Minibinder substitutions against a Halovivax DNA methyltransferase

The binder covers a largely helical surface of a DNA methyltransferase from Halovivax, where acidic side chains surround an exposed tryptophan and a few small nonpolar residues. The structures and outcomes described here are all computed, and none has been checked by experiment.

Target sequence, possibly a single domain of the enzyme: METVFSAPARPDEPLPEWTDGTDPRSSPEVVRHFLERHSGPGDVVLDPFAGFGTTLVVAESMDREAWGVEYDGERAEYVRERVDHPERVRQGDARSLGGLDLPTADCAFTSPPYTVEGATDDPFQNYGGESAYEHYLANVDWVAAGLADLLAADGTLVMQVSNLVHDGRTTTLAWDVADVVRDHLRFEREVVIRWEDGPKYGYDHAYGLVFSNED

Starting minibinder, 73 residues: MRRRTRLELFQEEMEKARELLKEFEKTNPEDAEFLREFLEEFEELASGNLSDEEFEELYIAIKAVVRIFKRRR

Co-folded model of the target and the binder:
Amino acid sequence: METVFSAPARPDEPLPEWTDGTDPRSSPEVVRHFLERHSGPGDVVLDPFAGFGTTLVVAESMDREAWGVEYDGERAEYVRERVDHPERVRQGDARSLGGLDLPTADCAFTSPPYTVEGATDDPFQNYGGESAYEHYLANVDWVAAGLADLLAADGTLVMQVSNLVHDGRTTTLAWDVADVVRDHLRFEREVVIRWEDGPKYGYDHAYGLVFSNED
Amino acid sequence: MRRRTRLELFQEEMEKARELLKEFEKTNPEDAEFLREFLEEFEELASGNLSDEEFEELYIAIKAVVRIFKRRR
């Protein structure tokens, strides 16, 4: 099985004008690549960080039953306008998946919101360091615990995550995310996604981190 | 192997923090004092009746504390 493939980092479809100009979306090509390999028609696909809805739109185009969670009300409404089944888009917090009346998922595909080392809102800053990054990772850890409860036996989670370069510093975000998620789900492999359309976040590639649920 | 309960997940993190506390007591008493204070607060909060949201916040807090102190050793 190949553990490297190439795809565009950037969707062709423009974002709505009300957005802040940043584009955190996965490309449809990446989502399709992983859903082809980890799900079949009729399967339930979940995106706990739905964002602008690319995973849901692609999943529906592939005859999967797509469900998404998005915290931001404007984004959630935007996603509902794009999908065939808007009732399957939940406005809510990915940390509280159990309270959102979601079905058991056969597959989850998501790209979590990114952060960098050195973010400054942190109750622990008296320890002489920036610890908002560690709080971020603790939140990802908890989301993974909720996903483990929601995925079917042998269900698959794929997380698209890259390492980041910001202000000349490298944050090993993908590796750190893999480390916290594997406490709840079995890490299977990383798949390298080489960007065809130039670097994103200072990296010419990202990872699809593949996890399976325990029996 | 059965999935760990919420309480089991919390207690596992508390045990990691207690092991770190033993280490910091030998190497950095100021950090040990902070860690001890966090653990005392976490134990007190966990002994009450917590809503699901309150438990989530507590778990995230202990997990973050463990990660912070592991980085500092």

At the start, helix 3 of the binder makes most of the contacts, lying across target residues E134 to W142. The binder's N-terminal loop reaches target A148, D149, D183 and N213, while helix 2 touches target F124 and Y127.

Trial 1 applies I68V to the starting design and is predicted to be about neutral for binding. Binder I68, in helix 3, rests against target F124, S131 and E134. Valine keeps S131 and E134 and trades F124 for Y127. It has the same branched, nonpolar character with one carbon fewer, which seems sufficient here. With no clear gain, I68 stays.

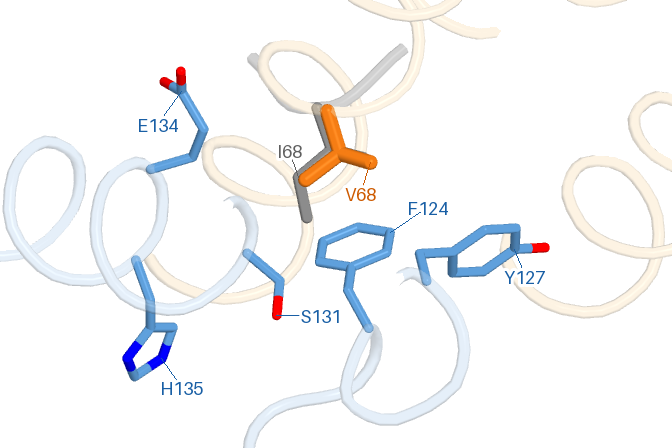
I68V beside target F124, Y127, S131, E134 and H135, with the old side chain gray, the new one orange and target residues blue, as in all the close-ups. Here and below, any dashes link polar atoms that lie close in one sampled model; some don't hold up in repeat predictions, and the text doesn't count them.

In trial 2, the predicted effect of R71E, judged against the best design so far, is a reduction in binding. Binder R71, near the end of helix 3, forms a salt bridge with target E134. The variant cannot be placed reliably on the target, so its contacts are unknown. Replacing an attraction with two neighboring negative charges is the likely cause, and R71 is kept.

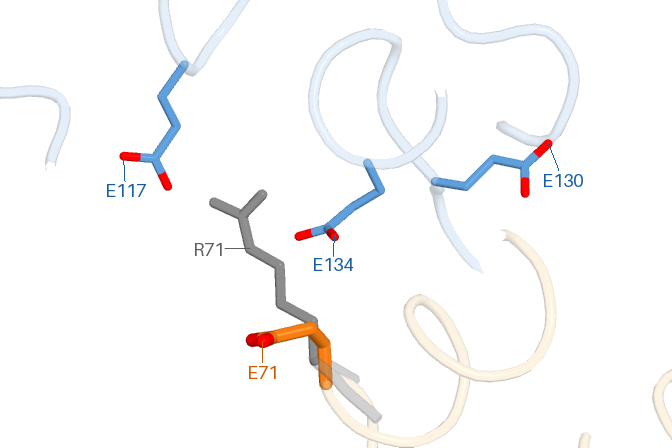
R71E with target E117, E130 and E134.

In trial 3, E56H+Y59G leaves the design a weaker binder in the prediction. Both binder residues sit in helix 3 against target W142, with E56 also hydrogen bonding to target S96 and Y59 to target D141. The variant has no dependable bound structure. Glycine removes the whole tyrosine side chain and tends to loosen helices, but its effect cannot be separated from that of the histidine. Neither is retained.

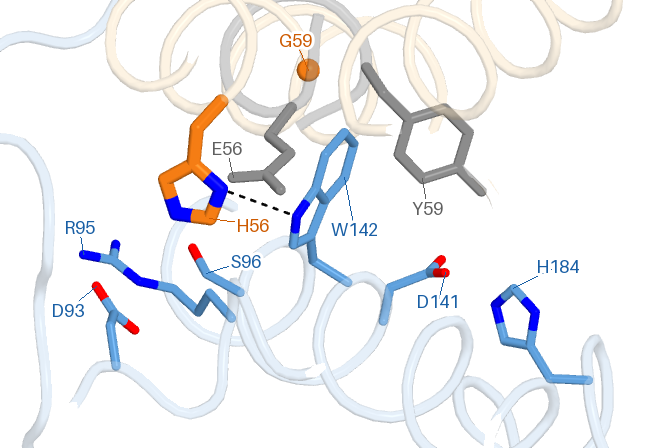
E56H+Y59G with target D93, R95, S96, D141, W142 and H184.

Trial 4 builds the R6K variant from the best design so far, and it is predicted to be much the stronger binder. Binder R6, in helix 1, lies against target W142. Lysine keeps that contact, adds target A145 and forms a salt bridge with target D149. Its slimmer tip may fit this spot better than the broad guanidinium group of arginine.

Other contacts adjust too. Binder Y59 settles against target D141 and gains a hydrogen bond to target H184, while binder R3, R4 and F38 each give up some contact. The benefit may therefore extend beyond the lysine itself. R6K is carried forward.

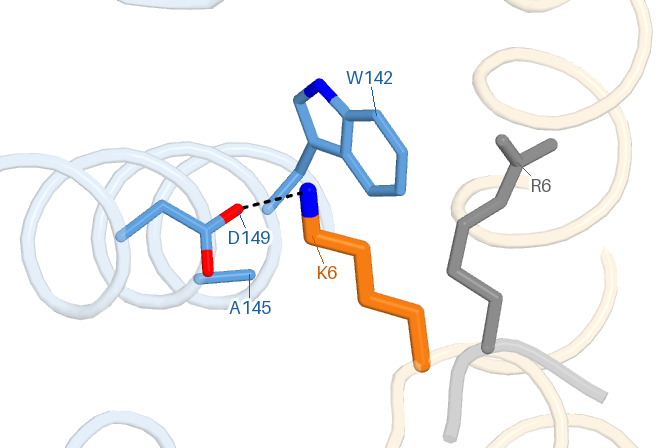
R6K with target W142, A145 and D149, the old binder laid onto the new pose.

For trial 5, our model suggests that Y59F+I68L greatly hinders recognition of the target. Binder Y59 lies against target D141 and W142 and hydrogen bonds to D141 and H184, while binder I68 touches target S131 and E134. The variant's placement is too uncertain to read. Phenylalanine lacks the hydroxyl for those hydrogen bonds, and leucine branches differently from isoleucine, so either could contribute. Both are dropped.

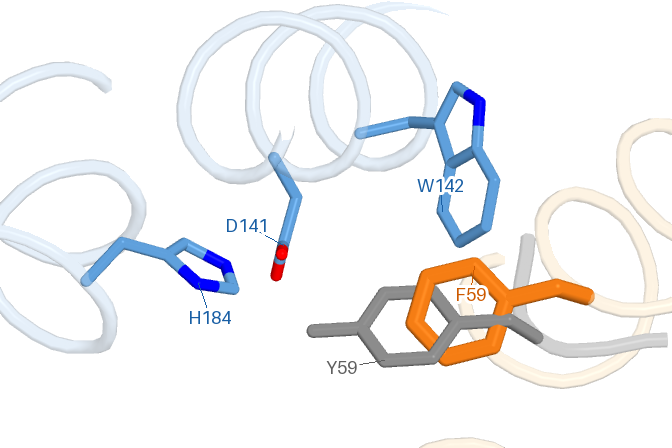
Y59F with target D141, W142 and H184.

In trial 6, the K63R variant, set against the best design so far, is a weaker binder by prediction. Binder K63, in the middle of helix 3, lies along target A138 and D141 and forms salt bridges with D141 and D183. Arginine preserves the salt bridges but loses the close packing. Nearby, binder A64 and R67 lose contact with target H135 and L137 respectively, although F34, F38 and I60 gain contacts. Shape apparently matters here as well as charge, and K63 stays.

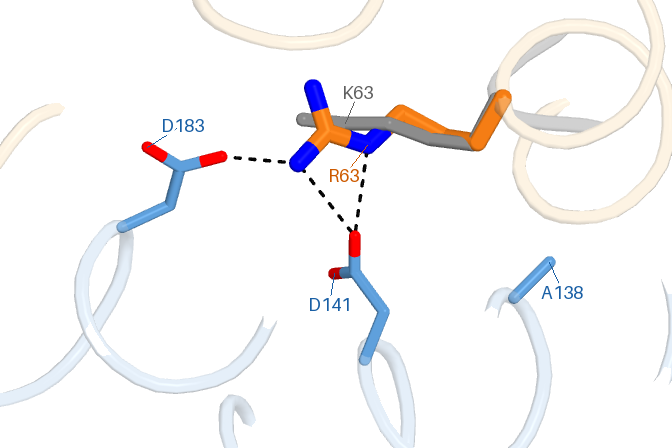
K63R with target A138, D141 and D183.

Trial 7 applies I68V again, now to the design carrying R6K, and it is predicted to be roughly binding-neutral. Isoleucine and valine both touch target S131 and E134, so the extra carbon appears to add little in this background too. I68 remains.

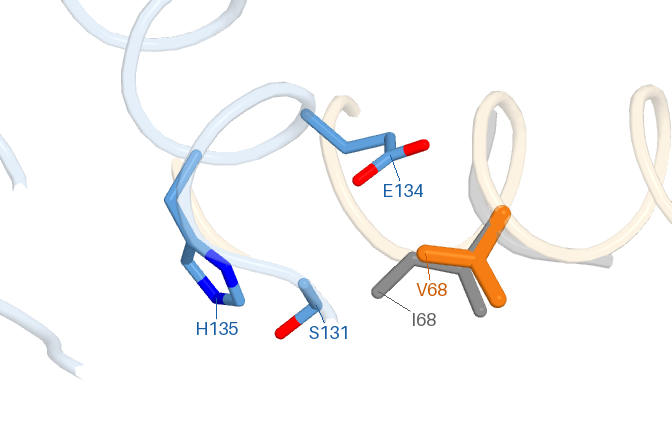
I68V with target S131, E134 and H135.

In trial 8, the computed effect of R71F on binding is a large reduction from the best design so far. Binder R71 here lies against target E117 and E134 and forms salt bridges with both. With phenylalanine, the model finds no trustworthy arrangement of the complex. A neutral ring cannot pair with carboxylates, which together with R71E suggests that this acidic patch needs a positive partner. The substitution is discarded.

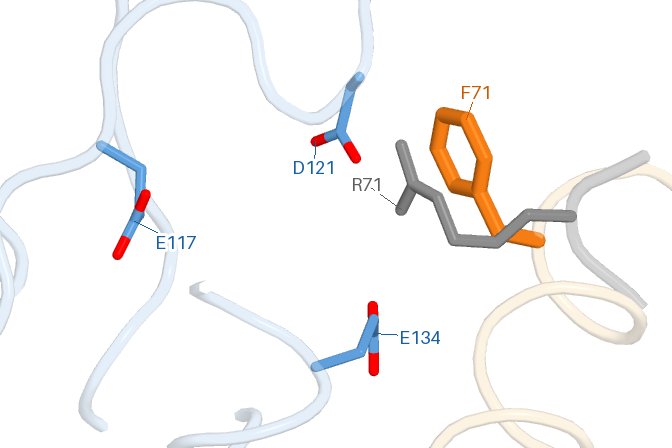
R71F with target E117, D121 and E134.

In trial 9, Y59M is expected to leave the design a much weaker binder. Methionine still touches target W142 but loses the tyrosine's packing with D141 and its hydrogen bonds to D141 and H184. The binder shifts on the target: its E56 gains contact with S96 and its R67 pairs with E134, while its R3 and R4 lose their salt bridges to D149 and D183. Y59 seems to help hold the whole binder in register, and it is kept.

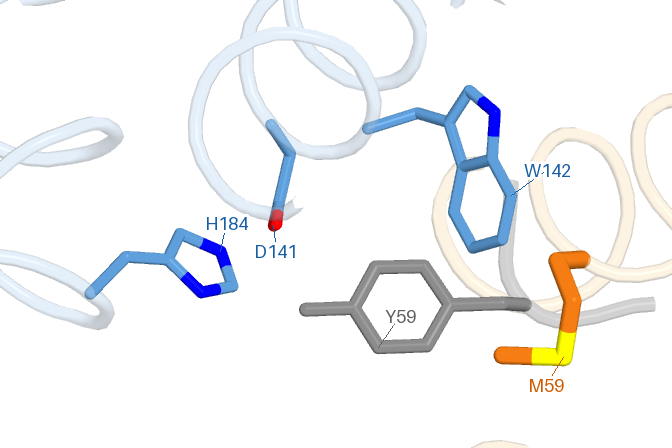
Y59M with target D141, W142 and H184.

Trial 10 builds the R67L variant from the best design so far, and it is the stronger binder in the model. Binder R67, in helix 3, lies against target E134 and L137 and forms a salt bridge with D179. Leucine gives up the salt bridge, keeps the other contacts and adds target V180. A compact nonpolar side chain plausibly suits L137 and V180 better than a charged one, despite the acids around them.

Elsewhere, binder L9 meets target H184, R3 hydrogen bonds to N213, and R4 exchanges its salt bridge with D183 for a hydrogen bond to that residue's backbone. Binder K6 loses A145 and D149, so those contacts appear dispensable in this design. R67L is carried forward with R6K.

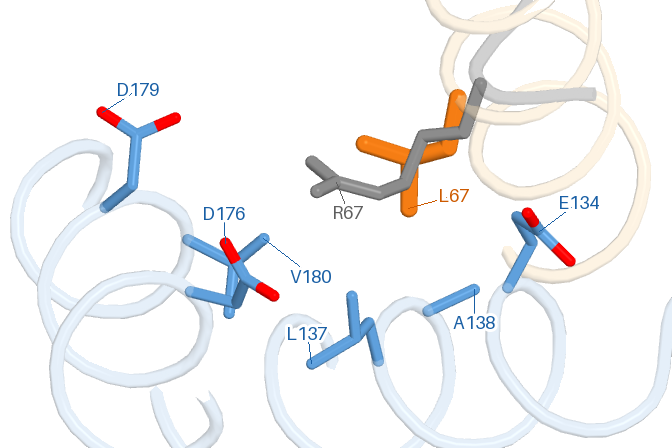
R67L with target E134, L137, A138, D176, D179 and V180.

For trial 11, our model suggests that Y59F alone strongly hinders recognition of the target. Phenylalanine stays against target W142 but loses both the hydrogen bond and the packing with D141. Since only a hydroxyl is removed, this is the clearest sign that Y59 serves as more than a hydrophobic ring. The same loss could account for trial 5, leaving the effect of I68L unknown. Y59 stays.

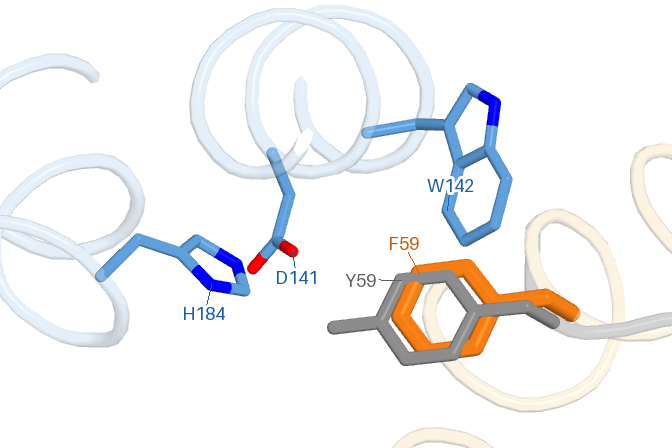
Y59F with target D141, W142 and H184.

In trial 12, the L9K variant, compared with the best design so far, is predicted to be a weaker binder. Binder L9, in helix 1, touches target H184. Lysine keeps that contact and adds a hydrogen bond to it, while binder K6 replaces R3 as the salt-bridge partner of target D149. The contacts do not readily explain the decline, though partly burying a charge may cost more than the new bond returns. L9 is retained.

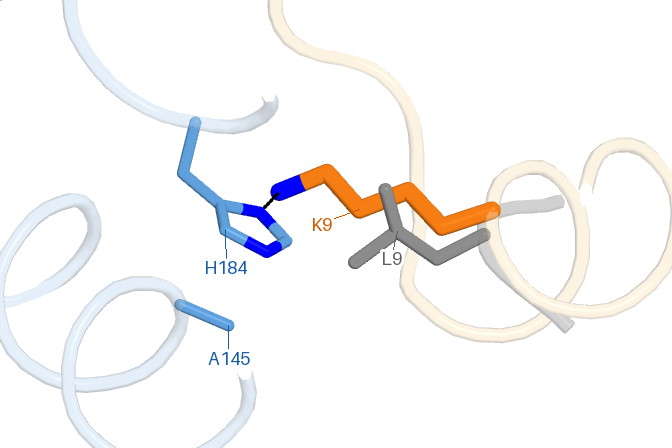
L9K with target A145 and H184.

Trial 13 applies L7K+I62V to the best design so far and is predicted to disfavor binding. Neither binder position, in helix 1 and helix 3 respectively, touches the target consistently before or after. Binder L9 moves from target H184 to W142, Y59 gains a hydrogen bond to H184, and I60 loses N139. The effect is probably indirect, perhaps through packing between the binder's own helices, and cannot be assigned to either substitution. Both are dropped.

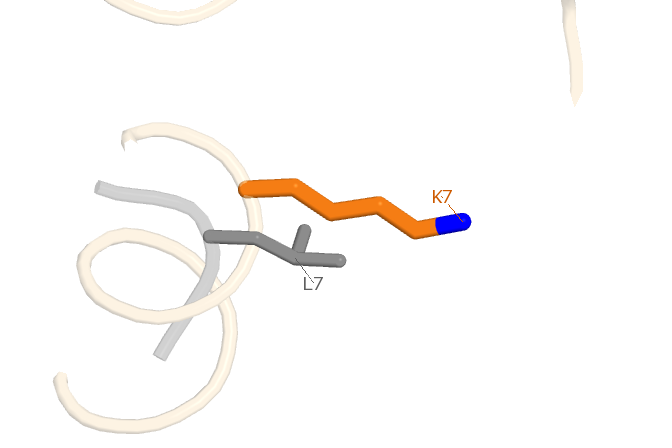
L7K, with no target residue near enough to draw.

In trial 14, the modelled effect of L67Y, judged against the best design so far, is a large reduction in binding. Tyrosine keeps the leucine's contacts with target E134, L137 and V180, adds A138 and hydrogen bonds to D141. These added contacts do not explain the result. The ring may crowd the site or disturb D141, which already serves binder Y59 and K63. L67 stays.

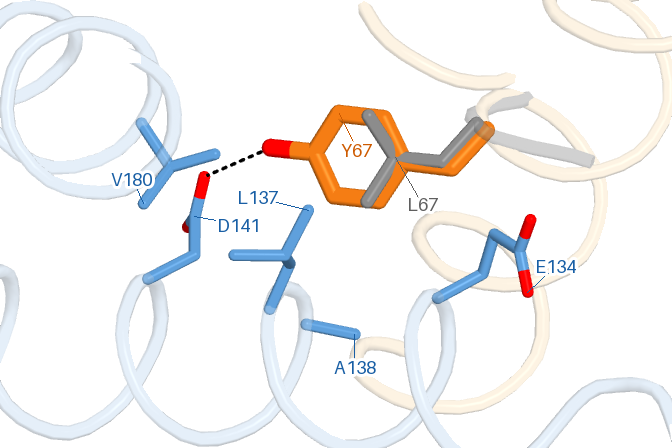
L67Y with target E134, L137, A138, D141 and V180.

In trial 15, L67K+R71M leaves the design a far weaker binder, according to the model. Beforehand, binder L67 covers target E134, L137 and V180, while binder R71 touches Y133 and pairs with E117, E134 and D176. No reliable complex emerges for the variant. The pair returns a charge to the nonpolar spot and removes one from the acidic patch. Either could hurt, judging from earlier trials, and neither is kept.

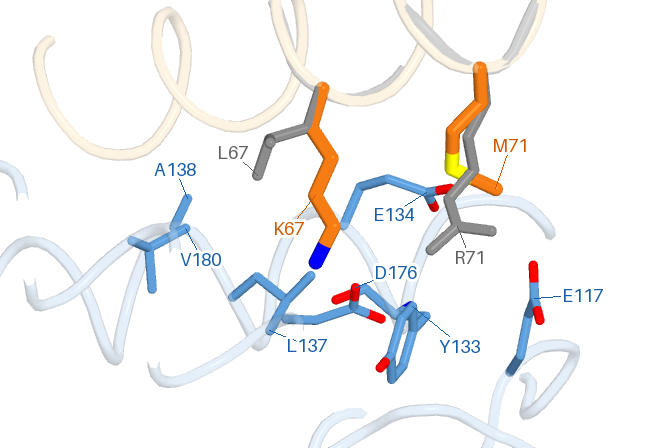
L67K+R71M, laid onto the earlier design's pose, with target E117, Y133, E134, L137, A138, D176 and V180.

Trial 16 builds F55L+K63Q from the best design so far, and the variant is predicted to be much the weaker binder. Binder F55, in helix 3, has no consistent target contact, whereas K63 lies along target A138 and bridges D141 and D183. The variant's position on the target is unresolved. Neutral glutamine cannot form those salt bridges, making it the likelier cause, but F55L may also disturb the binder's fold. Both are set aside.

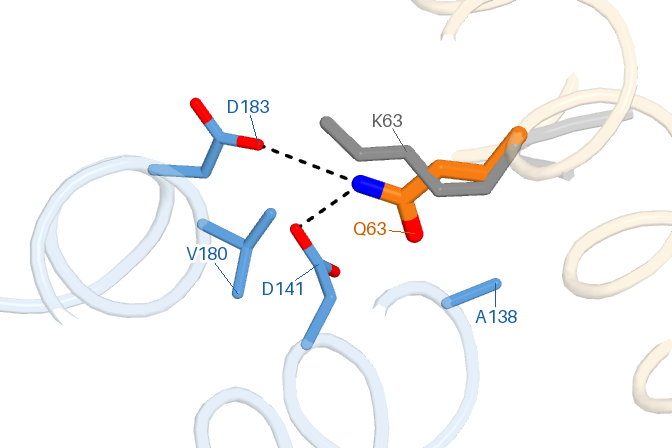
K63Q with target A138, D141, V180 and D183.

For trial 17, our model suggests that E56M+A61D enhances recognition of the target. Binder E56 touches target W142 and, in this design, forms a salt bridge with R95. Methionine gives up the charge pairing and lies against both residues, which may suit the tryptophan ring and the arginine's hydrocarbon stem. Binder A61, also in helix 3, has no regular target contact, and aspartate there only grazes H135. The contacts point toward M56, but neither substitution is tested alone. Both are carried forward.

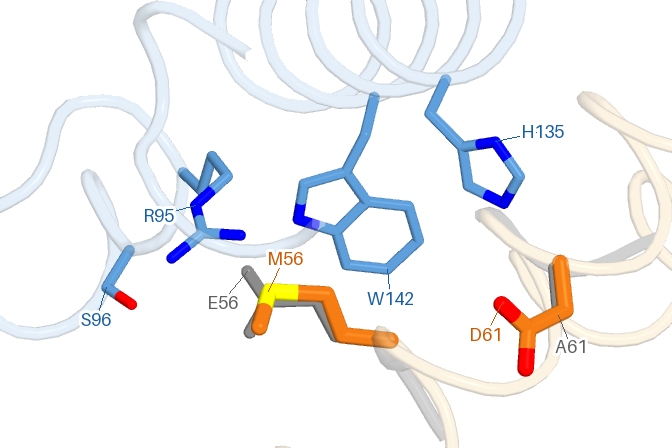
E56M+A61D with target R95, S96, H135 and W142.

The best design overall is R6K+E56M+A61D+R67L. It is predicted to bind far better than the starting design, and its interface is modelled with confidence.

Final sequence: MRRRTKLELFQEEMEKARELLKEFEKTNPEDAEFLREFLEEFEELASGNLSDEEFMELYIDIKAVVLIFKRRR

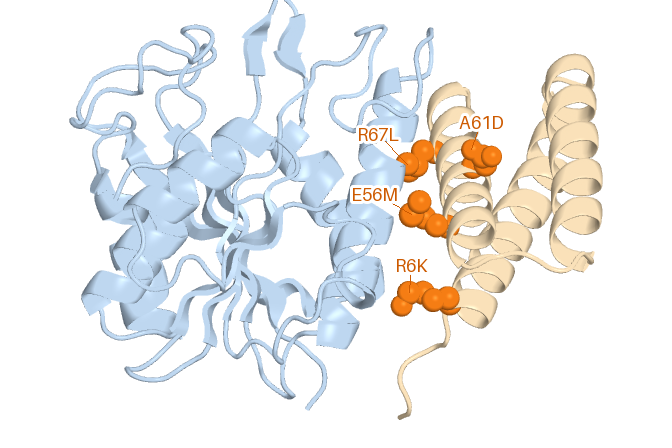
The whole final complex, with the target pale blue, the binder pale orange and the side chains that differ from the start as orange spheres.

The predictions favor a binder whose helix 3 covers the target's nonpolar spots while supplying specific partners for its acids. Binder position 59 calls for tyrosine, with its ring against target W142 and its hydroxyl at D141. Position 63 does better with lysine than arginine for reaching target D141 and D183, and position 71 favors arginine beside E117 and E134. Position 67 prefers leucine against target L137 and V180, while 68 accepts isoleucine or valine. Around target W142, lysine is favored over arginine at binder position 6, and F55, M56 and I60 add nonpolar cover, with M56 supported only in combination with D61. At the edge, binder L9 meets target H184, and R3 pairs with D149.

The predictions argue against removing the hydroxyl at binder position 59, replacing the arginine at 71 with an acidic or nonpolar residue, and putting tyrosine at 67 or lysine at 9. They also advise care with residues such as L7 and I62 that sit outside the interface. An extra hydrogen bond or salt bridge does not by itself improve predicted binding to this surface, where the fit of the side chain appears to matter as much as its charge.